Student: The target is the bacterial mRNA interferase HigB: MHIISKKAIAVFCLKHPSAQQSLQAWYRLISISSFADFTEIKRSFNSAAYVSPHTIFDIGGNNYRVITAIHYNRQKLYIREIFTHSEYDRWNKVHRSRKS

The starting nanobody, numbered sequentially, is: QLQLVESGGGLVQAGGSMRLSCAASGTISDYIMGWHRQAPGKQRELVARIFDDSTGYDDSVKGRFTISRDNTKNTVYLQMNSLKVEDTAVYYCAAVIPDDNDPDNFLRSYWGQGTQVTVSS

Here is the predicted structure of the unmutated complex.
């Protein structure tokens, strides 16, 4: 699955150097894999969540969140945001007023 | 392989201004460039970053510090105004770029040796 883009990861790792190993491992696993749907994502990433229209990955033992949009037919993953746990909590309060 | 050398640090009175420079040994146009600082007993923290036309700042320095770069001189600058005693730290230049040719380490990072900034009251 092609990830767009490494530059978003590089910007986040400049601010958070401790995230580099975890995000690199996540990037590599996605890059060498094909996923047909979210069910297949969840088999490889048990803590992943789908909150329409985003797929959210927990990285580095819950220290980081990667907010993505996945186009399964094209095998492309778009990084929308990368957050620390606390940044995600603030973002989630502002952008998600309803529980599903 | 990229070498970064900081300069322009020193002693300055609170409320004063100082400009740091980071000279790179090669082309920096494709790098994400940043300034970090480490105060005594504190963790190193990102102060400012720049790539292309995009800049970002830590909240503690917004409105006082400005990051810029000159790609023709392979140099990154940090203009520091309205300096406070709390800004006292070693300032480090950093560069990050994706490396598609290293399967074990997909990001390359380079750091300068640091330059001391001391703000006296």
């Amino acid at each position: 699955m092609h990830i767009i883009s490494k530059k978003a990861i590089a910007v986040f790792c400049l601010k958070h150097p401790s995230a580099q190993q975890s995000l690199q491992a996540w990037y590599r696993l996605i890059s060498i894999s094909s996923f047909a749907d979210f069910t297949e994502i969840k088999r490889s990433f048990n803590s992943a969540a789908y909150v329409s229209p985003h797929t959210i990955f927990d990285i580095g033992g819950n220290n980081y969140r990667v907010i993505t949009a996945i186009h399964y037919n094209r095998q492309k993953l778009y990084i929308r945001e990368i957050f620390t746990h606390s940044e995600y909590d603030r973002w989630n309060k502002v952008h998600r007023s309803r529980k599903s | 392989q990229l070498q970064l050398v900081e300069s322009g640090g020193g002693l300055v009175q609170a409320g004063g201004s100082m400009r740091l420079s980071c000279a790179a040994s090669g082309t920096i146009s494709d790098y994400i460039m940043g300034w970090h600082r480490q105060a005594p007993g504190k963790q190193r923290e990102l102060v400012a970053r720049i790539f292309d036309d995009s800049t970002g700042y830590d909240d503690s320095v917004k409105g006082r510090f400005t990051i810029s770069r000159d790609n023709t001189k392979n140099t990154v600058y940090l203009q520091m105004n309205s300096l406070k005693v709390e800004d006292t730290a070693v300032y480090y230049c950093a560069a990050v770029i994706p490396d598609d040719n290293d399967p074990d380490n997909f990001l390359r990072s380079y750091w300068g040796q640091g330059t001391q900034v001391t703000v006296s009251s």

Every structure and binding outcome here is predicted by computation, not measured.

Is binding preserved, improved or reduced following L107G in the binder?

Tutor: Reduced, the prediction says. L107 in CDR3 rests against target A10, C13 and Q20, with a backbone hydrogen bond to Q20. Glycine yields no reliable pose, plausibly because that nonpolar packing is gone. Leucine stays.

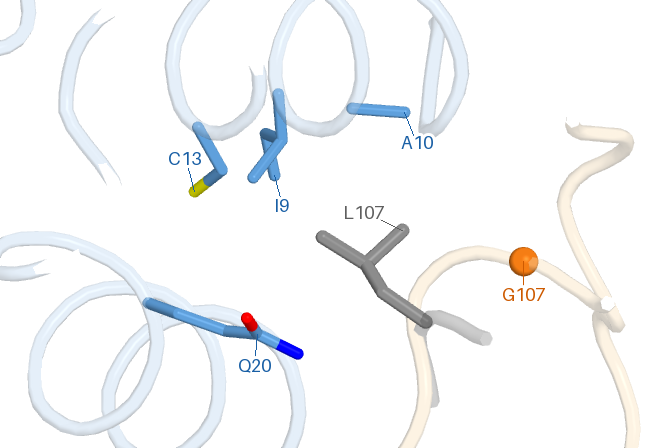
L107G near target I9, A10, C13 and Q20, with the old side chain gray, the new residue orange and the target's residues blue. These views use one predicted model apiece and draw its polar contacts as dashes; some don't hold up in repeat predictions, and the text doesn't count them.

Student: Does F106S give better affinity than the parent, our best design so far?

Tutor: No, poorer predicted affinity. F106 in CDR3 lies against target K6, I9, L23 and Q24. Serine may be too short to replace those contacts, though the variant cannot be placed with confidence.

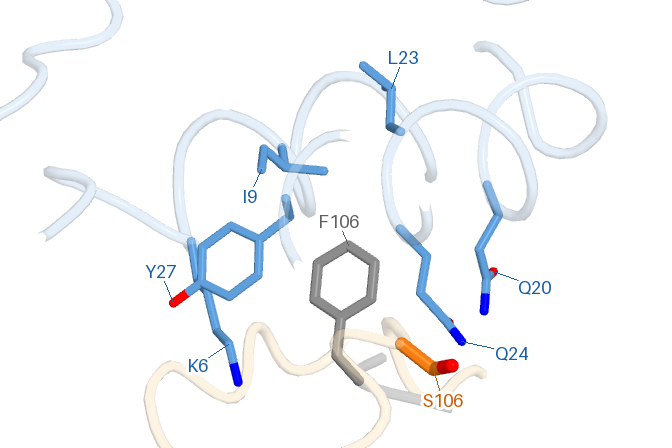
F106S laid onto the parent's pose, near target K6, I9, L23 and Q24.

Student: Would P98L be an affinity-maturing swap?

Tutor: Yes, it is predicted to mature affinity. Proline at this CDR3 position touches target K6, while leucine also reaches A10. The added nonpolar contact seems to outweigh binder H36 losing its packing on target L14. This variant becomes the parent.

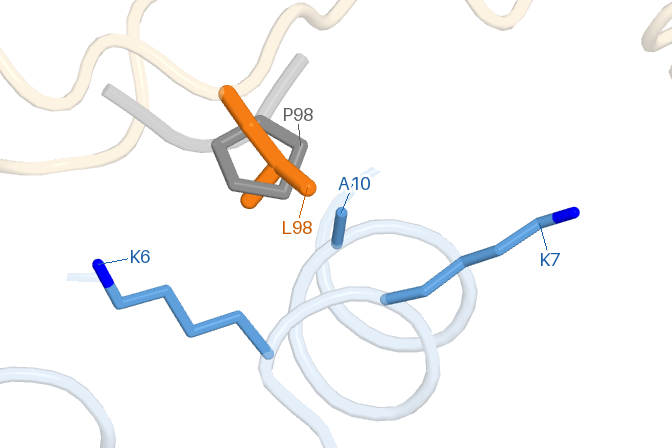
P98L beside target K6, K7 and A10.

Student: Is L98D predicted to improve on that parent?

Tutor: No, it is a step backward. Aspartate still touches target K6, but forms no salt bridge with it and loses A10. Despite the nearby lysines, this spot appears to prefer a nonpolar side chain.

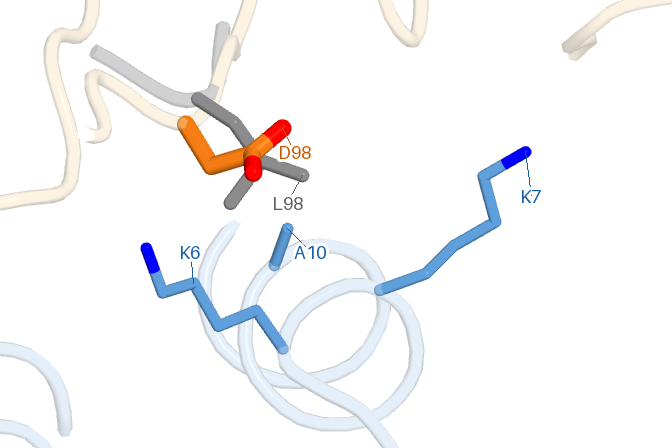
L98D beside target K6, K7 and A10.

Student: Were the binder to carry D104N, how would it fare?

Tutor: Likely on par with the parent, which stays. D104 in CDR3 forms a salt bridge with target R28, whereas neutral asparagine only grazes it. Binder R49 gains contact with target L14, so either that compensates or the bridge contributes little.

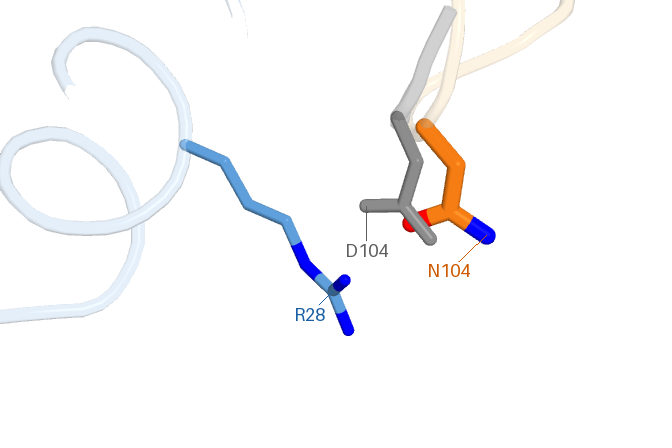
D104N beside target R28.

Student: What happens to binding following F51Y?

Tutor: It is predicted to improve. In the parent, F51 of CDR2 leans on target K7. Tyrosine, the same ring with a hydroxyl added, meets both K7 and V11, and binder R49 picks up target L14. The broader coverage may explain the gain, and Y51 is carried forward.

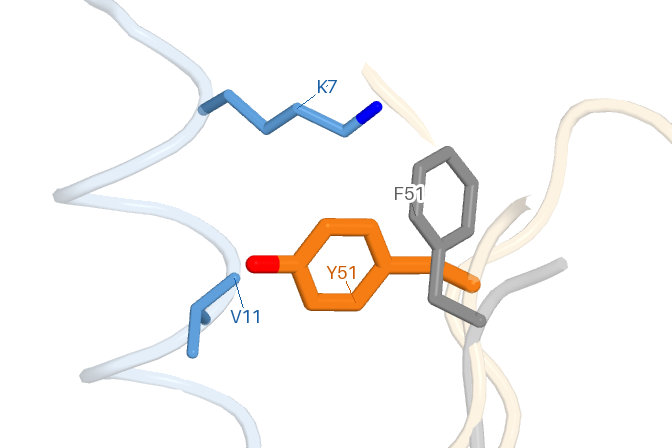
F51Y beside target K7 and V11.

Student: Does N105S give better affinity than the parent has?

Tutor: No, far poorer predicted affinity, with no dependable pose. N105 in CDR3 only brushes target Q24, so its contacts don't explain the drop. It may help hold the loop in shape.

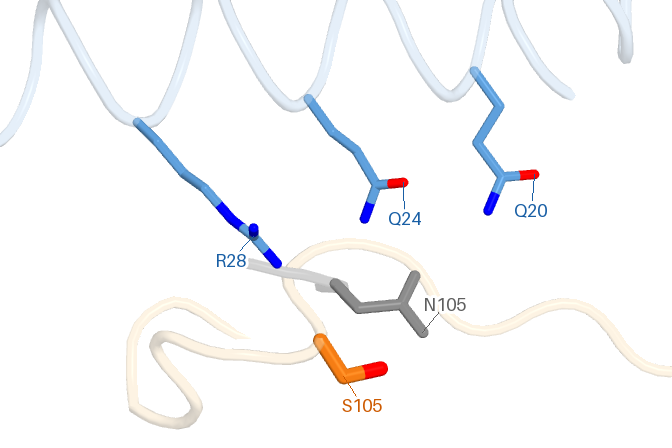
N105S near target Q20, Q24 and R28.

Student: Would L107I count as affinity maturation?

Tutor: Yes, modelled affinity rises. Isoleucine keeps leucine's contacts with target A10, C13, Q20 and Q24, including backbone hydrogen bonds to both glutamines, and adds I9. Branching nearer the backbone may fit this helical surface better. Elsewhere, packing on target R28 passes from binder D104 to P103, while binder R49 and F106 leave target L14 and I9, respectively. I107 joins the parent.

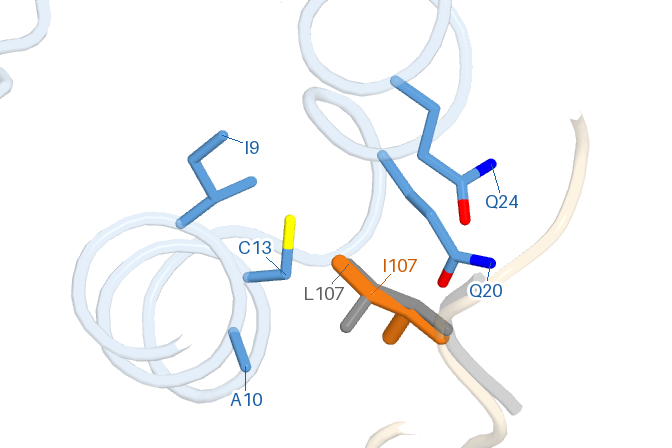
L107I among target I9, A10, C13, Q20 and Q24.

Student: Is the D100E variant predicted to be an improvement?

Tutor: No, roughly equal. D100 in CDR3 makes a salt bridge with target K6. The longer glutamate keeps it and adds packing on that lysine, to no evident benefit, so aspartate remains.

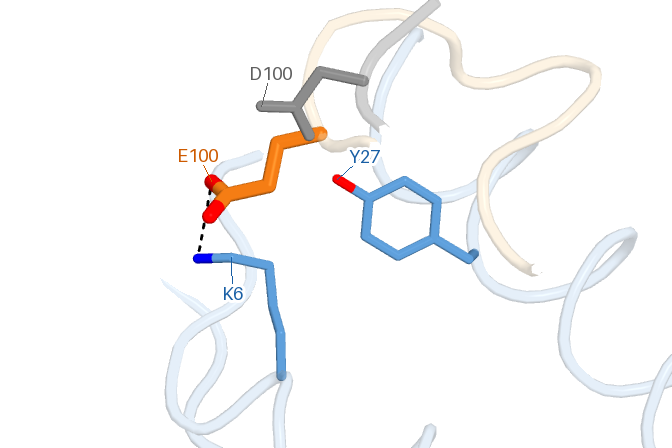
D100E near target K6 and Y27, with the parent laid onto the variant's pose.

Student: How would the binder fare with D104W?

Tutor: Likely level with the parent, so D104 stays. Tryptophan trades the salt bridge to target R28 for packing and a backbone hydrogen bond there, while binder P103 loses touch with that arginine. The position seems tolerant of very different chemistry.

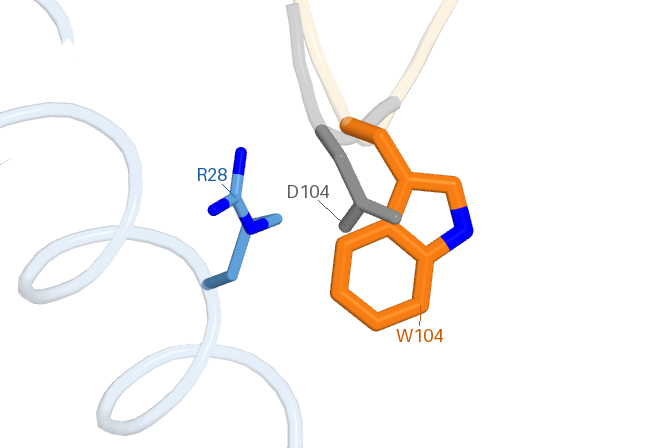
D104W beside target R28.

Student: Is binding preserved, improved or reduced with F106L?

Tutor: Reduced, as modelled. In this parent, F106 contacts target K6, Q24 and Y27, with a backbone hydrogen bond to Q24. Leucine retains only Y27, and binder P103 comes off target R28. Being nonpolar is apparently not enough here.

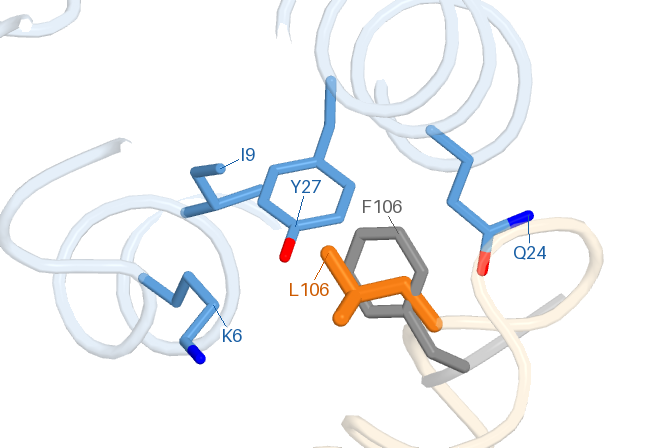
F106L near target K6, I9, Q24 and Y27.

Student: Does L98Y give better affinity than the parent has?

Tutor: No, the expected affinity is poorer. Tyrosine keeps target K6 but exchanges A10 for K7. Binder I107 also loses target C13, and binder P103 loses target R28, suggesting that the bulky ring unsettles CDR3.

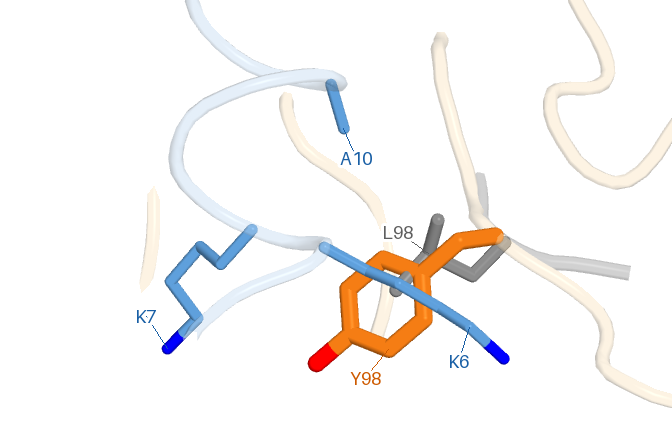
L98Y beside target K6, K7 and A10.

Student: Would I107T mature affinity?

Tutor: No, it sharply erodes predicted affinity. Threonine hydrogen bonds to target Q20 and Q24, but of isoleucine's packing only A10 survives. Binder F106 regains target I9, while binder P103 loses target R28. Polar bonds seem a poor substitute for nonpolar bulk at this position.

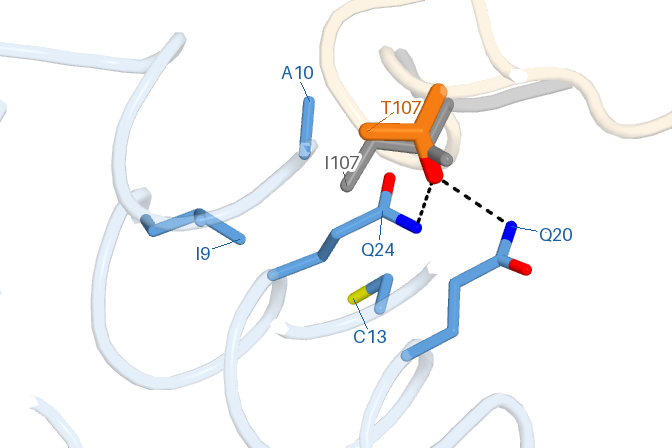
I107T among target I9, A10, C13, Q20 and Q24.

Student: Is F106N predicted to improve on the parent?

Tutor: Yes, it is an improvement and becomes the parent. Asparagine gives up target K6 but keeps the Y27 contact and the backbone bond to Q24, and its amide adds a hydrogen bond to Q24. Binder L98 shifts from target A10 to I9 and Y27, and binder D100 gains a hydrogen bond to Y27, although binder P103 and I107 lose target R28 and I9, respectively. Asparagine may offer a mix of reach and polarity that serine and leucine lack, though serine was tried in an earlier parent.

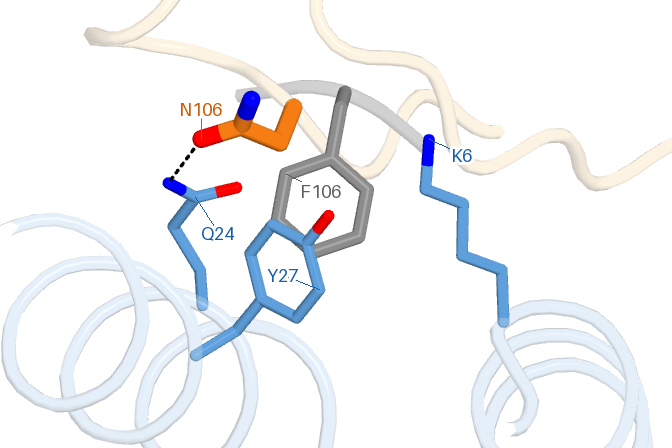
F106N near target K6, Q24 and Y27.

Student: Were this new parent to carry D100E, how would it fare?

Tutor: Likely worse. Glutamate keeps the salt bridge to target K6 but loses the hydrogen bond to Y27. Binder D104 also trades its salt bridge to target R28 for a backbone bond, while binder I107 recovers target I9. This swap was neutral before, so length perhaps matters once aspartate serves both K6 and Y27.

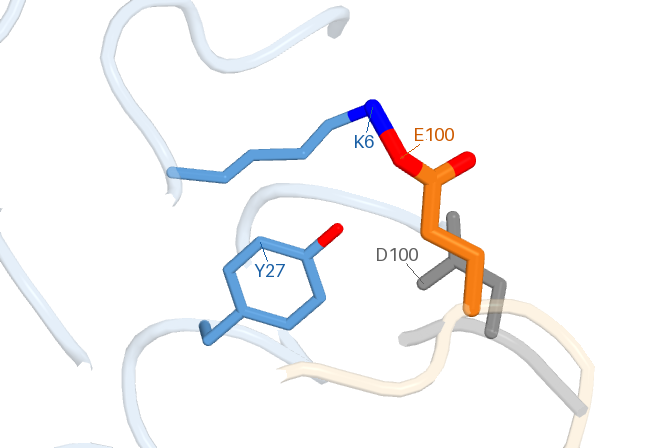
D100E beside target K6 and Y27.

Student: Does N105V preserve, improve or reduce binding?

Tutor: It greatly reduces predicted binding. Asparagine hardly meets target Q24, and valine settles against Y27. But binder N106 loses its Y27 packing and its backbone bond to Q24, and binder H36 parts from target P17. As with serine, a disturbed loop shape could be the cause.

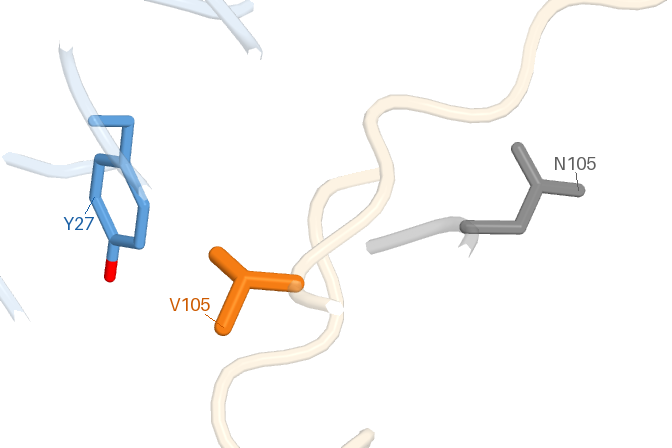
N105V near target Y27, with the parent laid onto the variant's pose.

Student: Which design is best overall?

Tutor: The one carrying F51Y, P98L, F106N and L107I. It has a confidently modelled interface and is predicted to bind far better than the start: QLQLVESGGGLVQAGGSMRLSCAASGTISDYIMGWHRQAPGKQRELVARIYDDSTGYDDSVKGRFTISRDNTKNTVYLQMNSLKVEDTAVYYCAAVILDDNDPDNNIRSYWGQGTQVTVSS

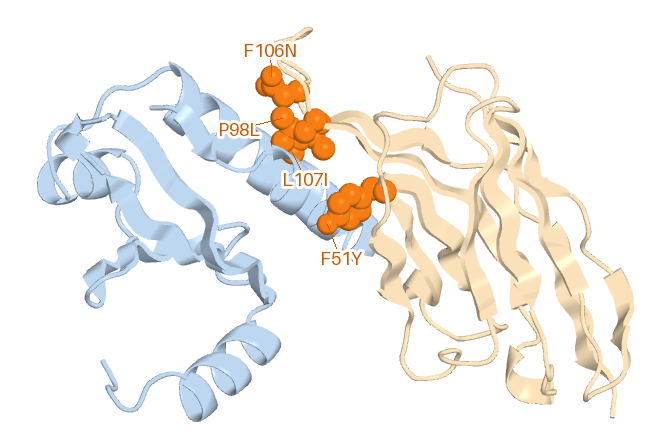
The whole final complex, with the target pale blue, the binder pale orange and the side chains that differ from the start as orange spheres.

Student: What does this target want from a binder?

Tutor: The predictions favor nonpolar packing on its helices, supported by well-placed polar bonds. In CDR3, that means isoleucine at 107 against target C13, Q20, L23 and Q24, and leucine at 98 against target K6, I9 and Y27. It also means asparagine at 106 bonding to target Q24, and aspartate at 100 linking target K6 and Y27. In CDR2, tyrosine is favored at 51, over target K7 and V11. Binder I32, H36, L46 and V96 gather around target L14, though no swap probes them.

The predictions also favor keeping binder N105, however little it touches, while 104 accepts aspartate, asparagine or tryptophan. They argue against glycine or threonine at 107, aspartate or a bulky tyrosine at 98, serine or leucine at 106, and glutamate at 100 once N106 is present.